A tryptophan, the only one in this DUF4296 domain-containing protein from an unclassified Candidatus Cardinium, sits in the mostly helical site that this nanobody was modelled against.

Target: MKKYTTLFFTLLFLGIGKLEPIASTTTKATPKVINEILFVNILRDIELLNAWIANKNLPKETADIVYAQHYQAILSLYQVDQKKFEESIAFYLKHSLERATKVYEQTSIAIEALL

Starting nanobody: QVQLVESGGGLVQAGGSLRLSCAASGFTISDSFVYWYRQAPGKEREWVAAISPGDDDTRYADSVKGRFTISRDNAKNTVYLQMNSLKPEDTAVYYCNVATLRVFGGFDDYWGQGTQVTVSA

The predicted pose of the binder on its target:
């Protein structure tokens, strides 16, 4: 049984992470972002989803729908809501070069560990 | 242990119908995204149809829209591909495919062994 057999490891910037407005003055609740290890695991699975979609030979419109459905399934598996994940994208990938570099390196390592 | 077993292929005249089955064991098909692919001799494998978890969202390649219907029978843990108005260009080995999320990371991508469909002119 073959899975991931011809995967090309490519770190991709997620196009879904538009800079969100800073709404950090809201309630004193849980941390604004998810922890780094969890974020890396989700990003790893999203990168693997991208590679998997590339191998499915789907028309663009169908590929986008399938991607969105699997993306939501990944977030549900880790019990992370989309707003908090988008805030985490901004924190880890868009607001600090140092954090982005570390996270991408850790994501690459996490991908290799599954292959 | 996950298994996918396709059946229902065969030889049919153009204009005829066949129903393919993909029987799943080792997981619950209603929780999974299920795809049908086909591969004709000398051609790349091409996507045919998809069904999302739950029963409400089905998608089809343009070449089969209106002729093929994907469906799921949760009681039998089986996905079907009803193929009507068959054409010689539908001749191929048909595969079902399931992608499942792993609890500890990544995807498992399962394929059946395929079933031959031959449509004579």
């Amino acid at each position: 049984m073959k899975k991931y057999t011809t995967l090309f490891f490519t770190l991709l910037f997620l196009g879904i992470g538009k800079l969100e407005p800073i709404a950090s003055t809201t309630t004193k609740a849980t941390p604004k972002v998810i922890n780094e290890i969890l974020f890396v695991n989700i990003l790893r699975d999203i990168e693997l989803l991208n590679a998997w979609i590339a191998n499915k030979n789907l028309p663009k419109e169908t590929a986008d729908i399938v991607y969105a459905q699997h993306y939501q399934a990944i977030l549900s598996l880790y019990q992370v809501d989309q707003k908090k994940f988008e805030e985490s994208i901004a924190f880890y990938l868009k607001h600090s070069l140092e954090r982005a570099t570390k996270v991408y390196e850790q994501t690459s390592i996490a991908i290799e560990a599954l292959l | 242990q996950v298994q996918l077993v396709e059946s229902g292929g065969g030889l049919v005249q153009a204009g005829g119908s066949l129903r393919l089955s993909c029987a799943a064991s080792g997981f619950t098909i209603s929780d999974s995204f299920v795809y049908w692919y086909r591969q004709a001799p000398g051609k790349e494998r091409e996507w045919v149809a998809a069904i999302s978890p739950g029963d409400d969202d089905t998608r089809y390649a343009d070449s089969v829209k209106g002729r093929f219907t994907i469906s799921r029978d949760n009681a039998k843990n089986t996905v079907y591909l009803q193929m009507n108005s068959l054409k010689p260009e539908d001749t191929a080995v048909y595969y079902c495919n399931v992608a499942t999320l792993r609890v500890f990371g990544g995807f498992d991508d399962y394929w059946g062994q395929g079933t031959q469909v031959t449509v004579s002119a």

Every structure and effect here came from a computer prediction of the interface, and nothing was measured. Numbering runs sequentially along each chain, with no antibody scheme.

At the start, that tryptophan, target W52, met binder Y35, A99 and D109. Nearby target K56 had polar contacts with binder Y37, N97 and D109, while binder L101 and F107 covered a hydrophobic patch including target L48, L49 and I74. Each variant was made from the best design so far, called the reference.

## Variant 1: D57Q/N97I/R102F

The D57Q/N97I/R102F variant was predicted to associate less readily than the starting design, which remained the reference. Binder D57 in CDR2 and R102 in CDR3 had only grazed the target, whereas N97 had hydrogen-bonded to target K56. Isoleucine's side chain cannot make that bond, so N97I is a suspect, but there was no reliable model of the complex to check.

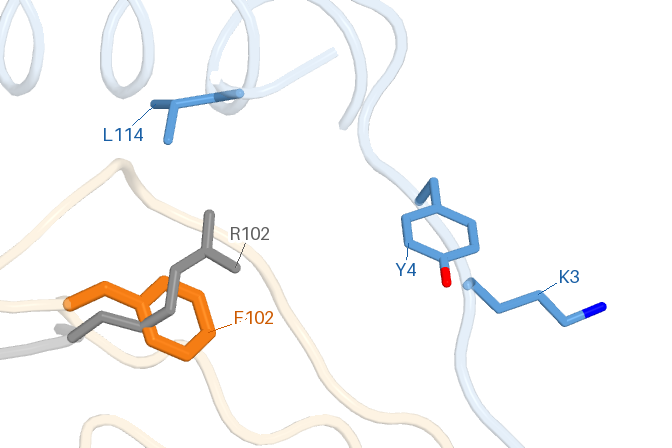
R102F near target K3, Y4 and L114, with the old side chain gray, the new one orange and target residues blue. Each close-up shows one of several predicted models, with close polar atoms joined by dashes; some don't hold up in repeat predictions, and the text doesn't count them.

## Variant 2: A99L

Predicted affinity after A99L stood above that of the reference. Alanine at this CDR3 position had touched only target W52; leucine kept that contact and also reached H70. The longer hydrophobic chain probably filled space between the two rings. This became the reference.

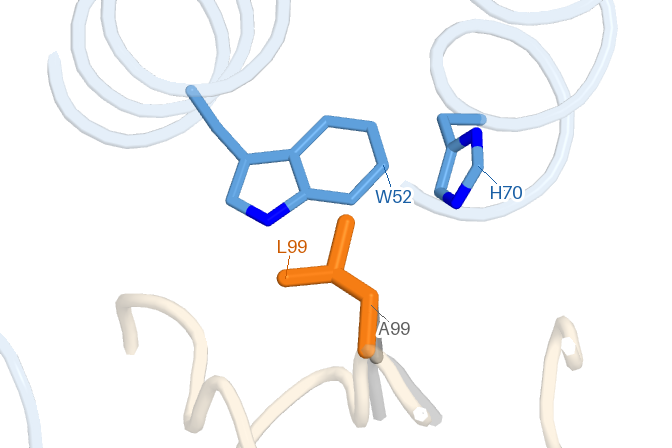
A99L beside target W52 and H70.

## Variant 3: F33Y/F107I/D108G

With F33Y/F107I/D108G, the binder was expected to bind less strongly. In CDR1, Y33 added target V66 to the existing Q69 and H70 contacts, but in CDR3, I107 kept only L48, giving up L49 and I74. Position 108 had no lasting contact either way. Binder D57 also lost a hydrogen bond to target Q69, and L101 left L77. Poorer coverage of the hydrophobic patch may have contributed, though no swap was isolated.

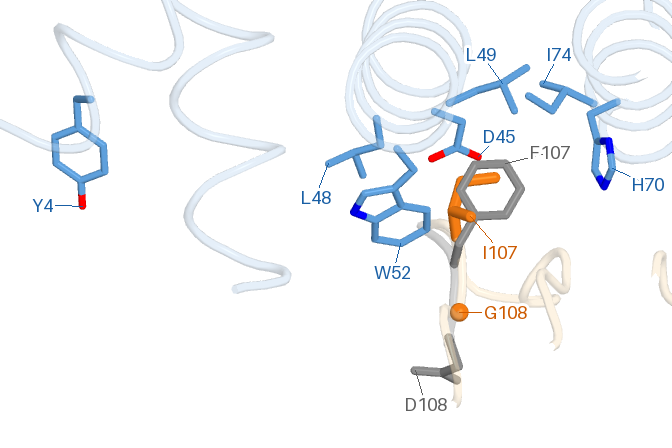
F107I and D108G, with target residues including L48, L49 and I74.

## Variant 4: G105K

G105K was unfavorable in the prediction. This CDR3 glycine had lightly brushed target R44, D45, Y78 and L114. Lysine brushed only L114, and the neighboring binder G106 lost its backbone hydrogen bond to D45. Glycine allows backbone angles that other residues resist, so the loop may have needed that freedom.

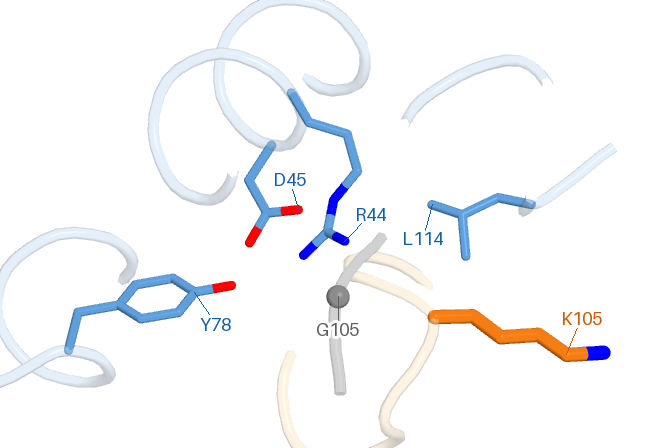
G105K with target R44, D45, Y78 and L114.

## Variant 5: G105R

G105R destabilized the modelled complex. Arginine just skimmed target R44 and L114. Binder L101 gave up target L77 while V103 picked it up, and F104 and Y35 gained packing against N41 and H70, respectively. The G106 hydrogen bond survived, so altered loop shape seems a better explanation for both swaps at 105 than that bond alone.

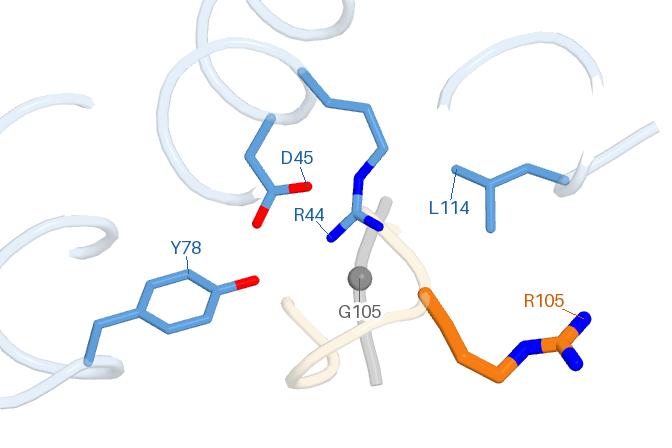
G105R with target R44, D45, Y78 and L114.

## Variant 6: R59F

Computationally, the binder carrying R59F bound comparably to the reference, and the swap was not kept. Both side chains at this CDR2 position rested against target I65, suggesting that a ring could stand in for arginine's aliphatic stem. Binder D57 lost its bond to Q69 and L99 its contact with H70, with no evident net cost.

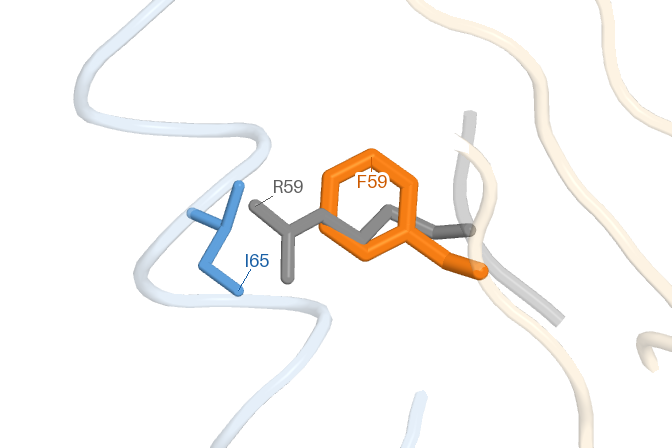
R59F beside target I65.

## Variant 7: D57E/L101I/D108L

The D57E/L101I/D108L variant was predicted to associate far less readily than the reference. Binder D57 had hydrogen-bonded to target Q69, L101 had lain across A73, I74 and L77, and D108 had lacked a regular partner. A longer acid at 57 or branching nearer the backbone at 101 might fit poorly, but the binder's placement was too uncertain to tell.

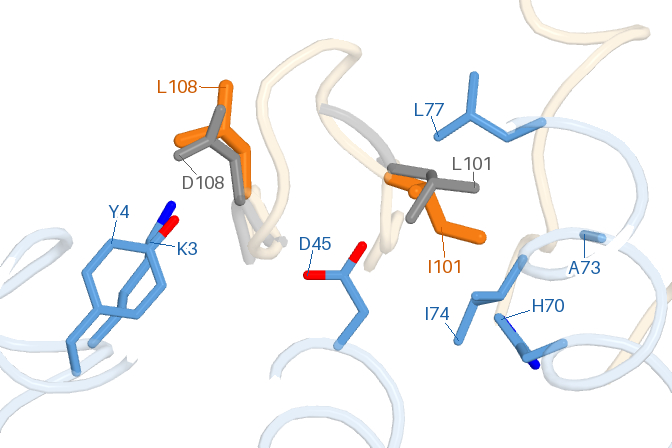
L101I and D108L, with target residues including A73, I74 and L77.

## Variant 8: F33S/L99N/G105V

Computed affinity after F33S/L99N/G105V fell far below that of the reference, and no trustworthy arrangement emerged. Binder F33 had covered target Q69 and H70, and L99 had bridged W52 and H70. Polar replacements plausibly removed that packing, while valine may have stiffened the loop at 105.

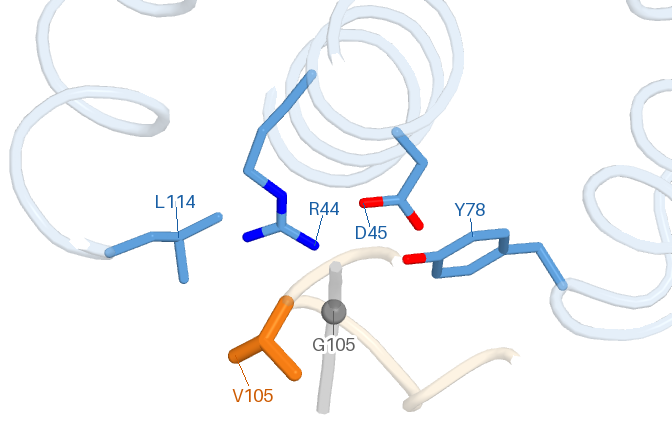
G105V with target R44, D45, Y78 and L114.

## Variant 9: F33I/D108E/D109E

Given F33I/D108E/D109E, the binder was predicted to bind more strongly, making this the new reference. I33 retained target Q69 and H70 and added V66. E109 did what aspartate had done, packing against and hydrogen-bonding to W52 and forming a salt bridge with K56, while position 108 stayed unengaged. Binder S52 replaced D57 as the hydrogen-bond partner of Q69, and F107 gained contact with D45. The credit cannot be divided among the swaps.

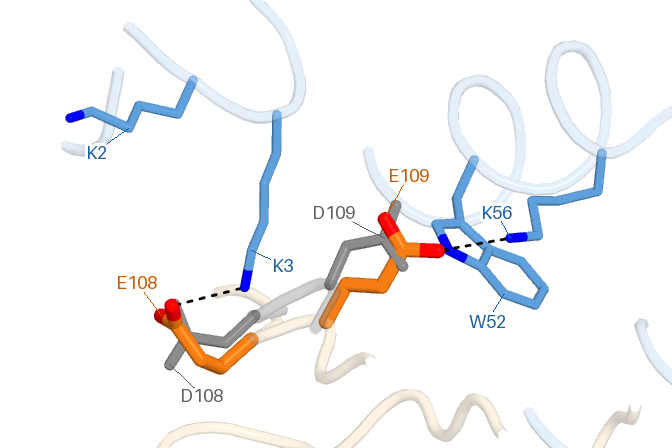
D109E and D108E with target K2, K3, W52 and K56.

## Variant 10: V103K/G105K/F107L

V103K/G105K/F107L, all in CDR3, was strongly unfavorable in the model. Unlike valine, K103 reached target L77 and Y78, and binder F104 gained contacts with N41 and Y78. However, K105 only grazed the target, L107 dropped D45 and I74, L101 left L77, and the G106 bond to D45 disappeared. The loop apparently shifted, and its new contacts did not compensate.

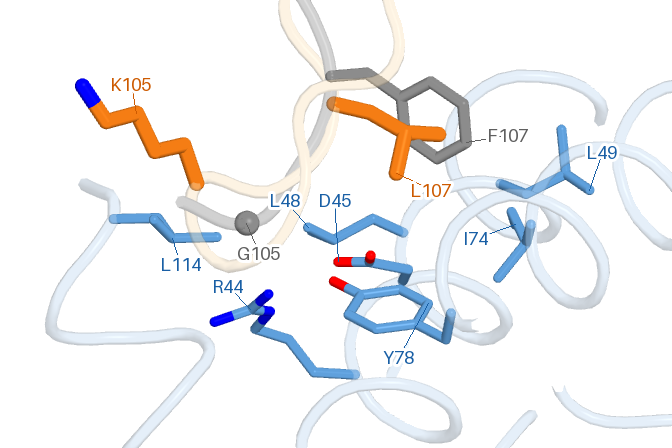
F107L and G105K, with target residues including D45, L48, L49 and I74.

## Variant 11: V103K/F107L/E109D

V103K/F107L/E109D stabilized the predicted complex and became the reference. K103 had no persistent contact this time, L107 held target L48 and L49 but not D45 or I74, and D109 kept W52 while losing the K56 salt bridge. Those contacts do not explain the gain. Two swaps were shared with variant 10, which points toward G105K as the trouble there, although position 109 also differed.

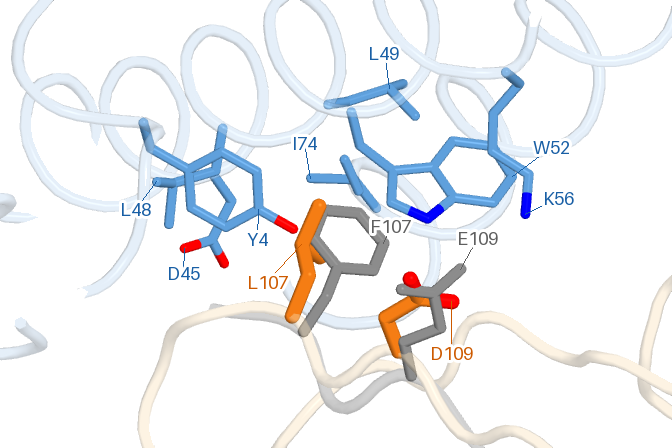
F107L and E109D, with target residues including L48, L49, W52 and K56.

## Variant 12: Y35L

In the computation, the binder carrying Y35L bound less favorably than the reference. This CDR1 tyrosine had pressed against target W52 and V66 and hydrogen-bonded to H70, whereas leucine hardly reached V66. Binder P53 gained packing with Q69 and D109 regained its salt bridge, but S52 lost its bond to Q69. The site probably needed tyrosine's reach, ring and hydroxyl.

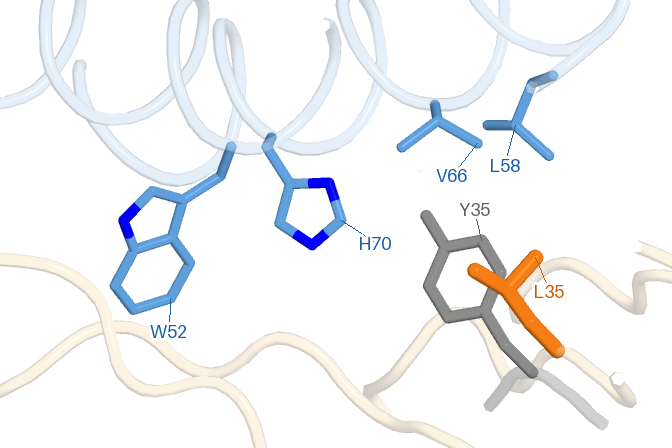
Y35L with target W52, L58, V66 and H70.

## Variant 13: L99V/R102Y/G105M

The L99V/R102Y/G105M variant was expected to associate far less readily than the reference. V99 touched target W52 but fell short of H70, as alanine had. Positions 102 and 105 stayed marginal. Binder K103 and F104 gained contacts while L101 lost L77 and G106 lost its bond to D45. That resembled variant 10, again suggesting a loop disturbed by replacing G105.

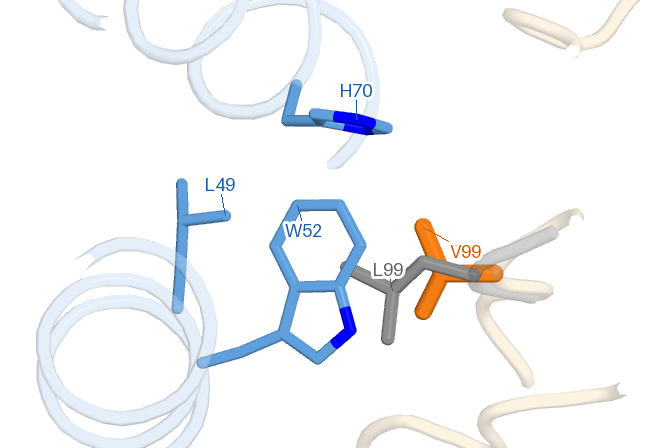
L99V with target L49, W52 and H70.

## Variant 14: R59Q/G106K/L107F

Modelled affinity after R59Q/G106K/L107F stood far below that of the reference, with no dependable bound structure. Binder R59 had formed a salt bridge with target E61 and touched T62 and I65, G106 had bonded to D45, and L107 had covered L48 and L49. Earlier designs tolerated an uncharged residue at 59 and phenylalanine at 107, so G106K is the likeliest cause, though it was never tested alone.

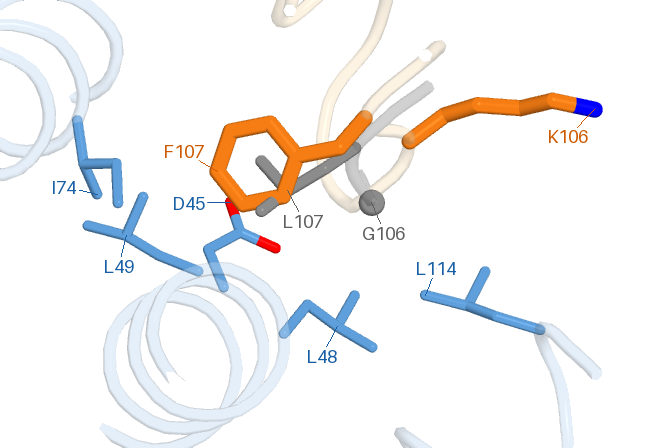
L107F and G106K, with target residues including D45, L48 and L49.

## Variant 15: T100I

With T100I, the binder was predicted to bind more strongly, and it became the reference. Neither residue at this CDR3 position made lasting contact with the target, and binder L101 actually lost L77. Isoleucine might support the loop internally, but the contacts leave the gain unexplained.

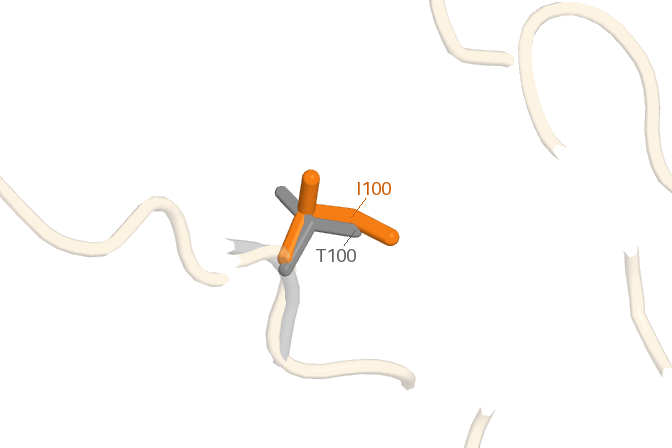
T100I, with no target residue close enough to be drawn.

## Variant 16: L99M

L99M had essentially no predicted effect, so leucine stayed. Methionine spanned target W52 and H70 as leucine did, suggesting that hydrophobic reach mattered more here than exact shape.

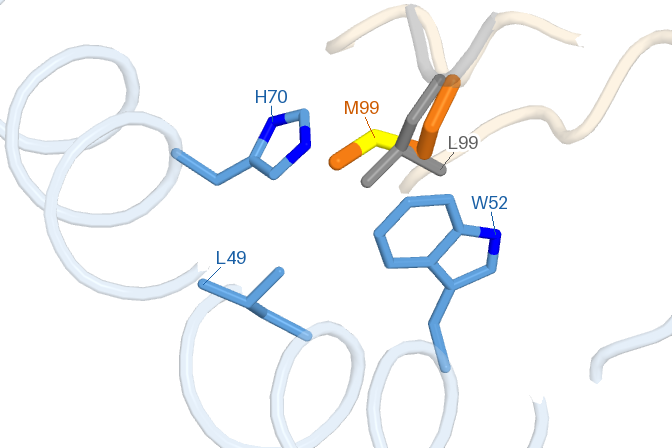
L99M with target L49, W52 and H70.

## Variant 17: L107V

L107V left the modelled complex about as stable as before and was not kept. Valine retained target L48, lost L49, and gained D45 and W52, including a backbone hydrogen bond to W52. Binder G106 and D109 lost their hydrogen bonds, Y35 moved from W52 to K56, and L99 and K103 added packing. The gains and losses seemingly cancelled.

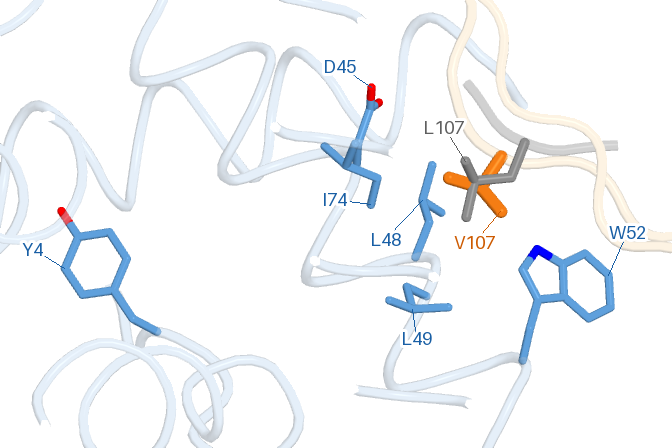
L107V, with target residues including D45, L48, L49 and W52.

## What the predictions favored

The best design was variant 15, carrying F33I/A99L/T100I/V103K/F107L/D108E, and it was predicted to bind far better than the start.

Final sequence: QVQLVESGGGLVQAGGSLRLSCAASGFTISDSIVYWYRQAPGKEREWVAAISPGDDDTRYADSVKGRFTISRDNAKNTVYLQMNSLKPEDTAVYYCNVLILRKFGGLEDYWGQGTQVTVSA

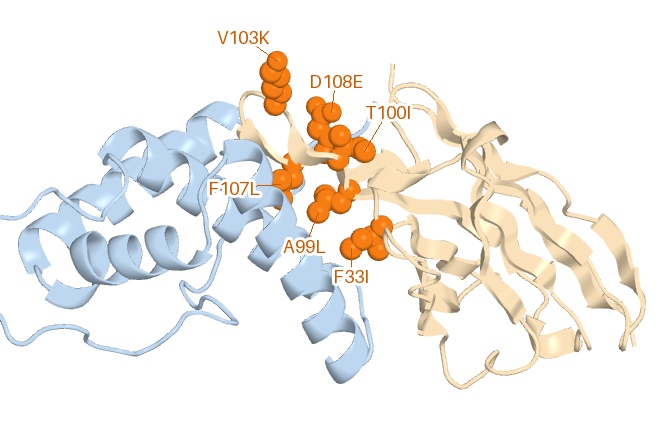
The whole final complex, with the target pale blue, the binder pale orange and side chains differing from the start as orange spheres.

The predictions favored close packing around target W52 and H70, supplied by tyrosine at binder position 35 and leucine or methionine at 99. Around that core, the best design had an acidic residue at 109 against W52, Y37 and N97 bonding to K56, and S52 and D57 bonding to Q69. Hydrophobic binder residues covered the flanks: I33 on Q69 and H70, framework W47 on L58, P59 and T62, L101 on A73 and I74, and L107 on L48 and L49. Valine also served at 107, and isoleucine was favored at 100 despite making no steady contact.

The clearest things to avoid were replacing binder G105, which fared worse every time, and trading Y35 for leucine. Combined swaps also argued, less conclusively, for keeping G106 and against short or polar side chains at 99.